The target is the ribosomal subunit interface protein of Pseudoxanthomonas wuyuanensis.

Target sequence: MTPFPLKITFQGMDASPALQADIEQHAAKLERFAPRLTACSVSVQQSERRHQKGNRYLVRIHATLPGGEIEAGHTAAPDRSHEDPYVAVRDAFTALRRQLEDFVRIQRGDVKRHSLASPPP

Starting nanobody, numbered sequentially: QVQLQESGGGLEQPGGSLRLSCATSGVLSRFDAVGWYRQAPGKQRELVATFSRGGSTKYADFVEGRFTISRDNAKNTVYLQMNGLRPEDTAVYYCHAALIYDGGENRIKYWGQGTQVTVSS

All structures and outcomes here are computed predictions, untested by experiment.

After Arg107→Leu/Lys109→Arg in CDR3, the binder likely binds more loosely. Both positions keep their backbone hydrogen bonds, to target Glu71 and Glu69 respectively, and Leu107 adds packing against target Glu71 and His74. But the pose shifts, and binder Asn106 loses its packing on target Ala72 and a hydrogen bond to His74. The starting design remains the template.

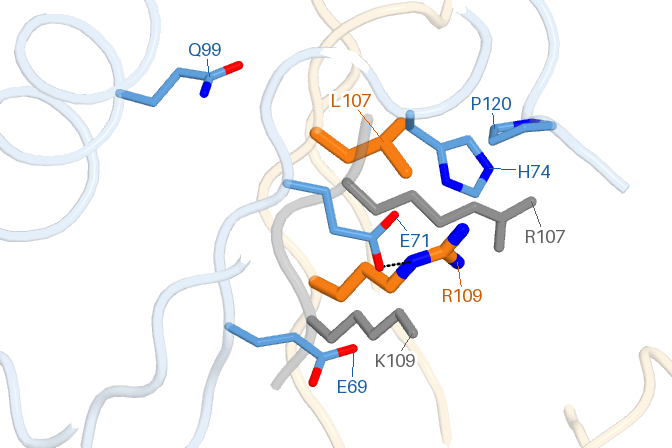
Arg107→Leu/Lys109→Arg near target Glu69, Glu71 and His74, with old side chains gray, new ones orange and target residues blue. In every panel, a dashed line is a polar contact in that particular model; the text follows the consensus of the predictions, so the two can differ.

For Lys109→Arg alone, the prediction is a gain in affinity. Like lysine, arginine packs against target Glu69 and forms a salt bridge with Glu71, so local contacts do not explain the gain; elsewhere, binder Gln1 adds a backbone hydrogen bond to target Gln107. This variant becomes the template, and points to Leu107 as the earlier liability.

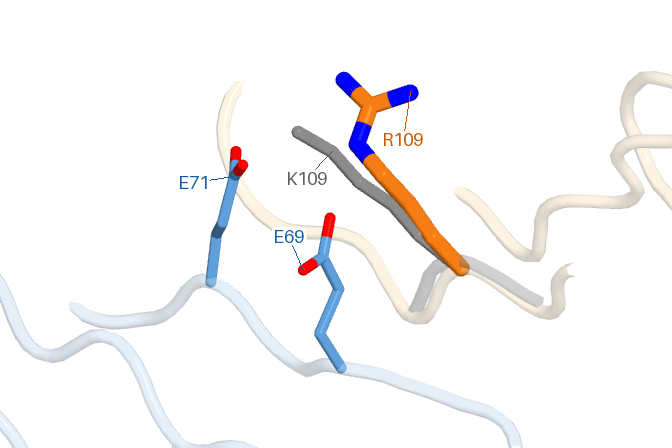
Lys109→Arg with target Glu69 and Glu71.

Carrying Arg30→Ile/Arg53→Lys, the binder is predicted to bind better than the template. In CDR1, Arg30 only grazed the target, whereas isoleucine packs against target Ile106, a natural hydrophobic pairing. In CDR2, position 53 goes from no steady contact to a lysine near the like-charged target Arg113, hardly an obvious benefit. Their contributions cannot be separated, and both are carried forward.

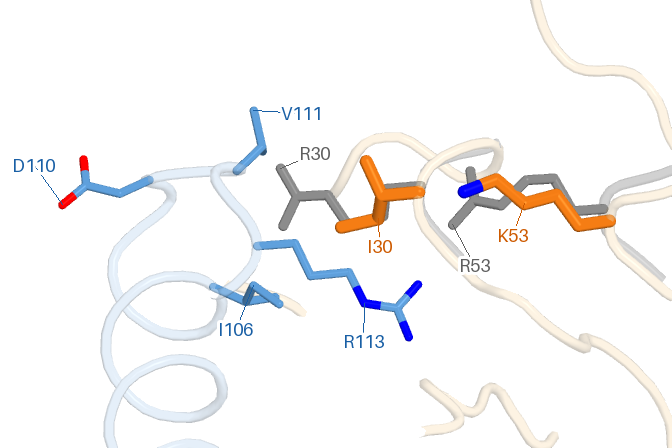
Arg30→Ile/Arg53→Lys with target Ile106, Asp110, Val111 and Arg113.

The binder with Ile100→Leu/Tyr101→Gly is expected to underperform the template. In CDR3, Ile100 packed against target Pro120 and made a backbone hydrogen bond to Arg113, while Tyr101 lay against target Gln99 and hydrogen-bonded to Asp102. Neither replacement holds a steady contact. Glycine may also loosen the loop, though either substitution could be responsible.

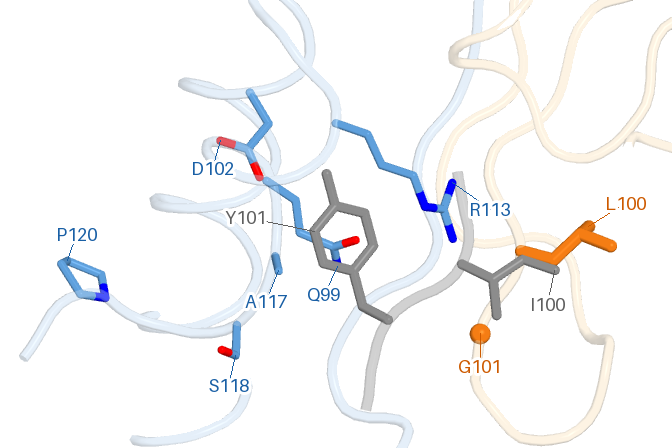
Ile100→Leu/Tyr101→Gly with target Gln99, Asp102, Arg113 and Pro120.

Tyr101→Asp is a probable large impairment. Both tyrosine contacts disappear with nothing in their place, and binder Trp111 loses its hydrogen bond to target Glu69. Aspartate is short, and its negative charge is presumably unwelcome near the target's Asp102.

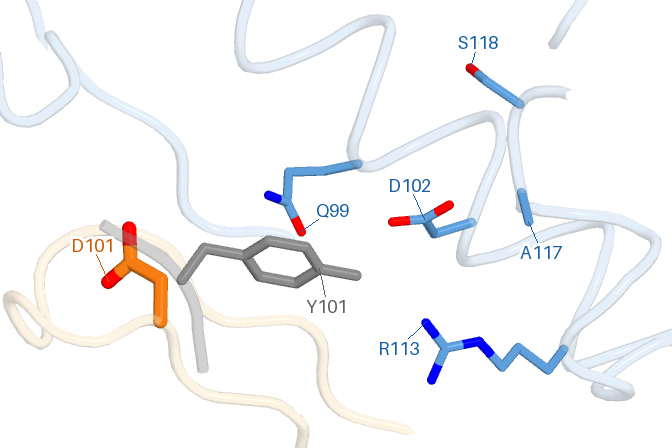
Tyr101→Asp with target Gln99 and Asp102.

After Ile100→Lys/Tyr101→Phe, the binder likely binds much more loosely. Phenylalanine still packs against target Gln99 and also touches Leu116, but without a hydroxyl it cannot hydrogen-bond to target Asp102. Lys100 keeps neither of the isoleucine's contacts, so the penalty cannot be assigned to the missing hydroxyl alone.

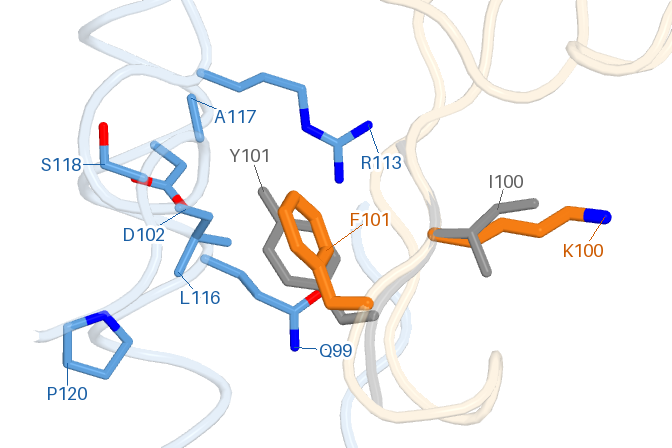
Ile100→Lys/Tyr101→Phe with target Gln99, Asp102, Arg113, Leu116 and Pro120.

For Asn106→Tyr, the predicted outcome is a loss of affinity. This CDR3 asparagine sits against target Ala72 and Gly73, hydrogen-bonding to the Gly73 backbone. Tyrosine gives up that bond while reaching target Ala95, Gln99 and Leu116 and hydrogen-bonding to Arg80. The wider reach apparently does not replace a small amide fitted to the strand.

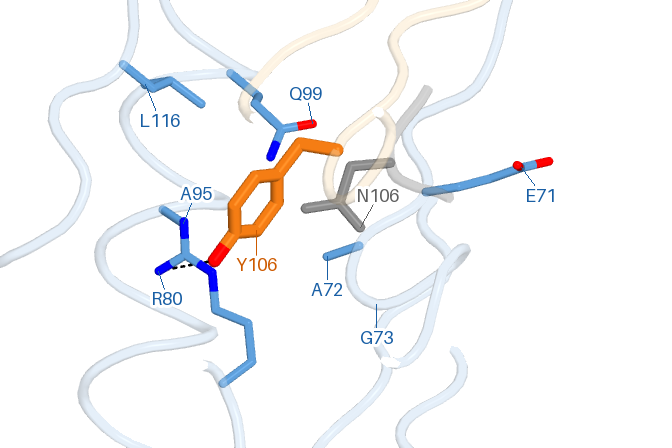
Asn106→Tyr with target Ala72, Gly73, Arg80, Ala95, Gln99 and Leu116.

Carrying Asn106→Thr/Arg109→Thr, the binder is predicted to bind worse than the template. Thr106 packs against target Ala72 and Gln99 but misses the hydrogen bond to Gly73. Thr109 keeps the backbone bond to target Glu69, losing the packing there and the salt bridge to Glu71. This variant cannot tell us which loss matters.

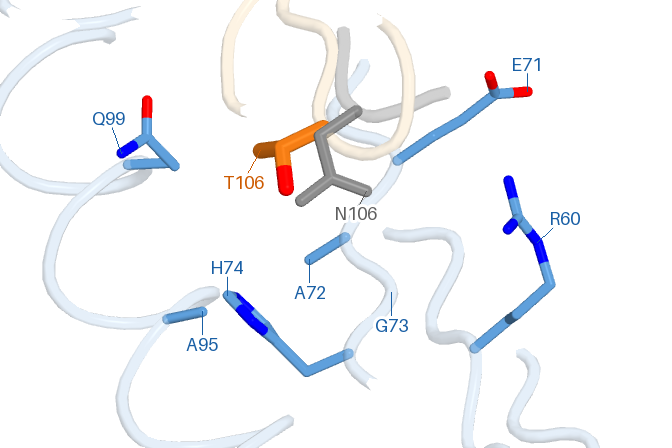
Asn106→Thr with target Ala72, Gly73 and Gln99.

The binder with Tyr101→Gln is expected to fall short of the template. Glutamine can donate a hydrogen bond, yet it only brushes target Gln99 and Asp102, and binder Ile30, Asn106 and Ile108 each lose a packing contact. Polarity without the ring seems insufficient here.

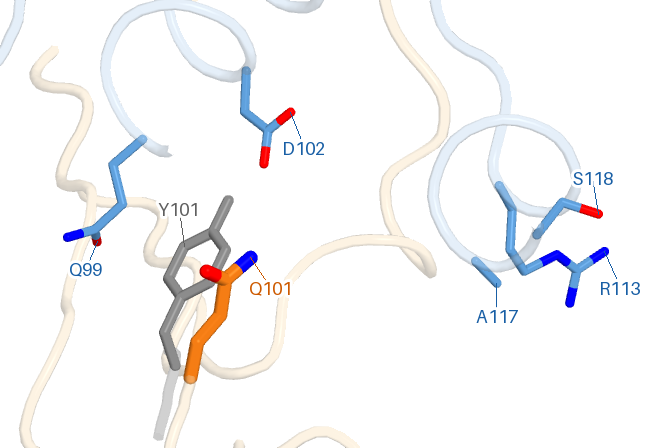
Tyr101→Gln with target Gln99 and Asp102.

Tyr110→Trp, at the end of CDR3, is a probable improvement. Tyrosine packed only against target Phe103. Tryptophan keeps that contact, extends to Ile106 and hydrogen-bonds to Gln107 on the same helix, while binder Val2 gains a backbone bond to that glutamine. The larger ring and its NH plausibly suit this hydrophobic patch with a polar rim, even though binder Ile30 loses its packing on Ile106. This becomes the template.

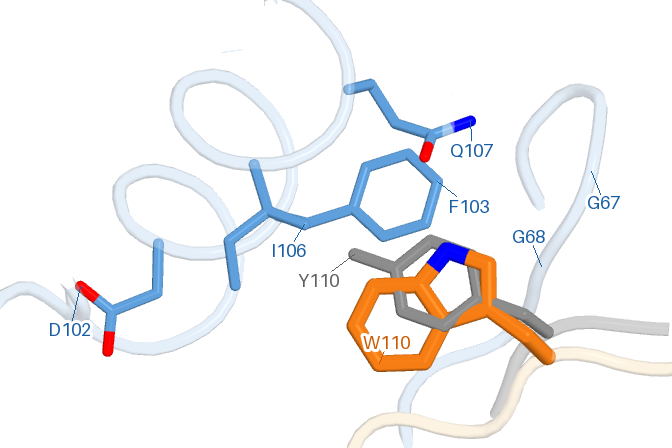
Tyr110→Trp with target Phe103, Ile106 and Gln107.

After Tyr101→Asn/Asn106→Asp, the binder likely binds far more loosely. Tyr101, which in this template also packs against target Arg98, gives way to a side chain that scarcely reaches Gln99. Binder Asp102 also loses its salt bridge to target Arg98. Asp106 retains the contacts with target Ala72 and Gly73, making position 101 the likelier cause, although the added charge may contribute.

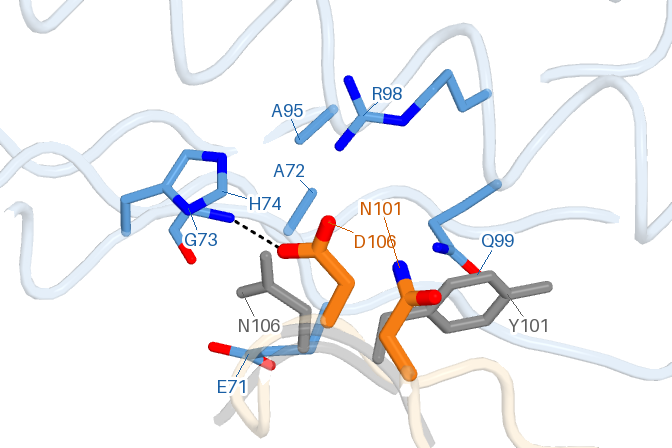
Tyr101→Asn/Asn106→Asp with target Ala72, Gly73, Arg98 and Gln99.

For Asn106→Tyr on the current template, the prediction is a large loss of affinity. This time the pose shifts, and tyrosine finds no steady contact in place of those with target Ala72 and Gly73. The salt bridge from binder Asp102 to target Arg98 also goes. The ring's earlier contacts evidently are not dependable.

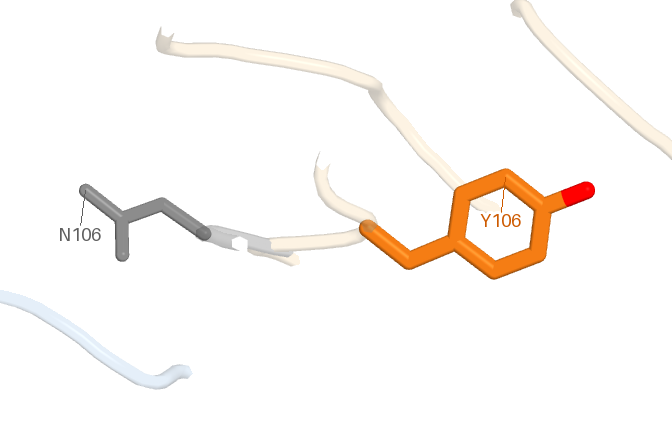
Asn106→Tyr, with the old binder laid onto the new pose and no target residue close enough to draw.

Carrying Arg109→Ser, the binder is predicted to bind about as well as the template, which stays unchanged. Serine loses the packing on target Glu69 and the salt bridge to Glu71 but keeps the backbone hydrogen bond to Glu69. That suggests main-chain pairing matters more than charge here, and hints that Thr106 was the costlier of the two threonines.

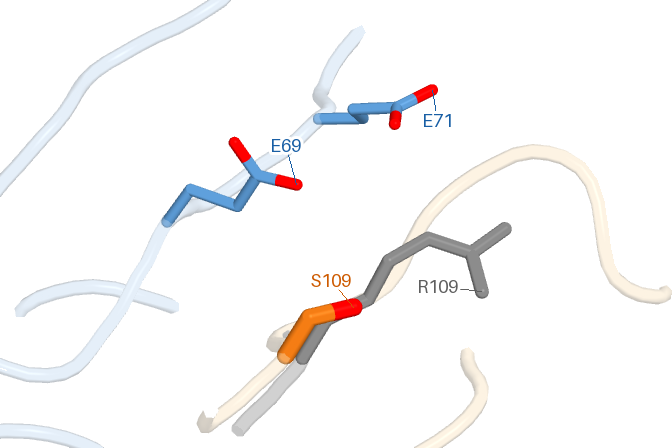
Arg109→Ser with target Glu69 and Glu71.

The binder with Tyr101→Arg is expected to underperform the template. Arginine forms a salt bridge with target Asp102 and a hydrogen bond to Gln99, but loses the ring's packing against Arg98 and Gln99. Complementary charge apparently cannot make up for that fit, and the nearby target Arg98 may offset the attraction.

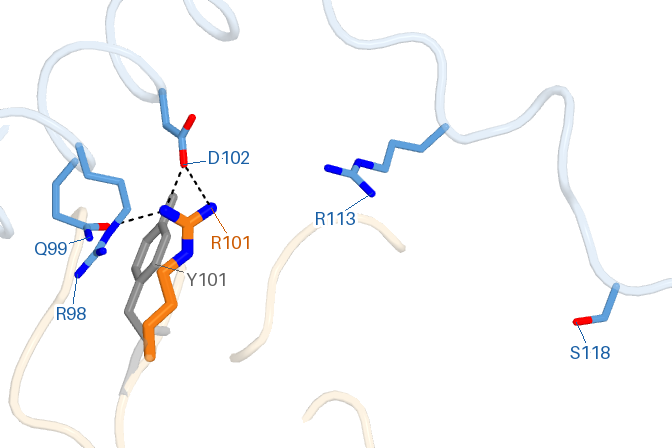
Tyr101→Arg with target Arg98, Gln99 and Asp102.

Asp32→Phe/Leu99→Glu is a probable large impairment. In CDR1, position 32 goes from no steady contact to packing against target Pro120, while in CDR3 glutamate loses the leucine's light touch on target Ile106. The pose shifts, and binder Val2 and Trp110 both lose their hydrogen bonds to target Gln107. A charge beside the hydrophobic patch may be responsible, but neither substitution is isolated.

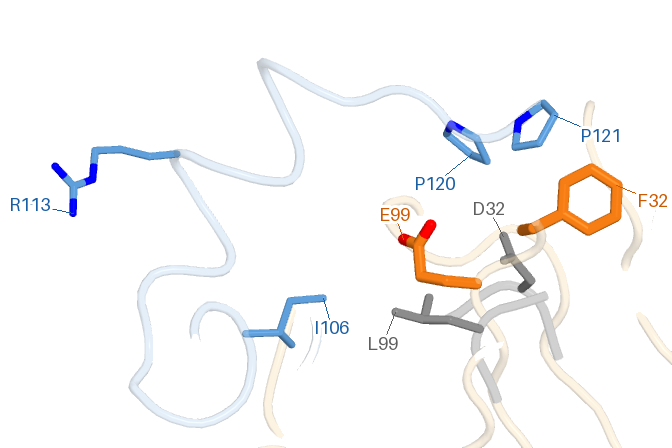
Asp32→Phe/Leu99→Glu with target Ile106 and Pro120.

The best design carries Arg30→Ile/Arg53→Lys/Lys109→Arg/Tyr110→Trp. It is predicted to bind far better than the starting nanobody, with a confidently modelled interface.

Final sequence: QVQLQESGGGLEQPGGSLRLSCATSGVLSIFDAVGWYRQAPGKQRELVATFSKGGSTKYADFVEGRFTISRDNAKNTVYLQMNGLRPEDTAVYYCHAALIYDGGENRIRWWGQGTQVTVSS

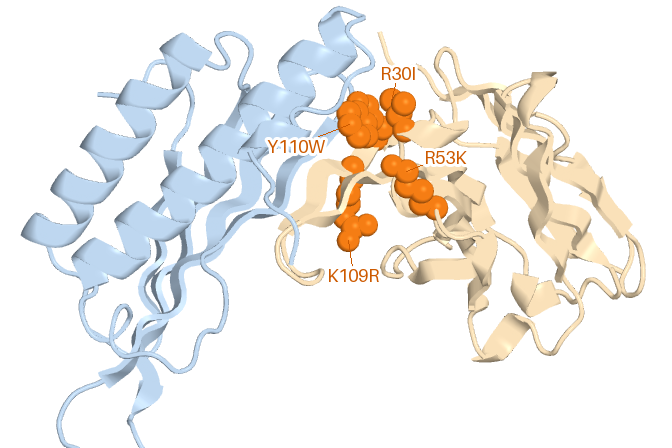
The final complex, with the target pale blue, the binder pale orange and side chains that differ from the start as orange spheres.

The predictions favor a CDR3 that pairs with the target's strand while covering the neighboring helix. Binder positions 107 and 109 supply backbone hydrogen bonds to target Glu71 and Glu69. Arginine is best retained at 107; at 109 it is preferred to lysine, although serine does about as well. Position 106 favors asparagine, compact and able to bond to the backbone of target Gly73.

On the helix, the models favor tyrosine at binder 101, combining packing on target Arg98 and Gln99 with a hydrogen bond to Asp102. Binder Ile108 and Trp110 provide hydrophobic cover for target Phe103, with the tryptophan also reaching Ile106 and Gln107. Binder Ile30, finally resting on target Val111, is supported only together with Lys53.

The predictions argue against replacing Tyr101, especially with aspartate, against a bulky ring at 106, and against substitutions that shift the pose, even when they bring new contacts.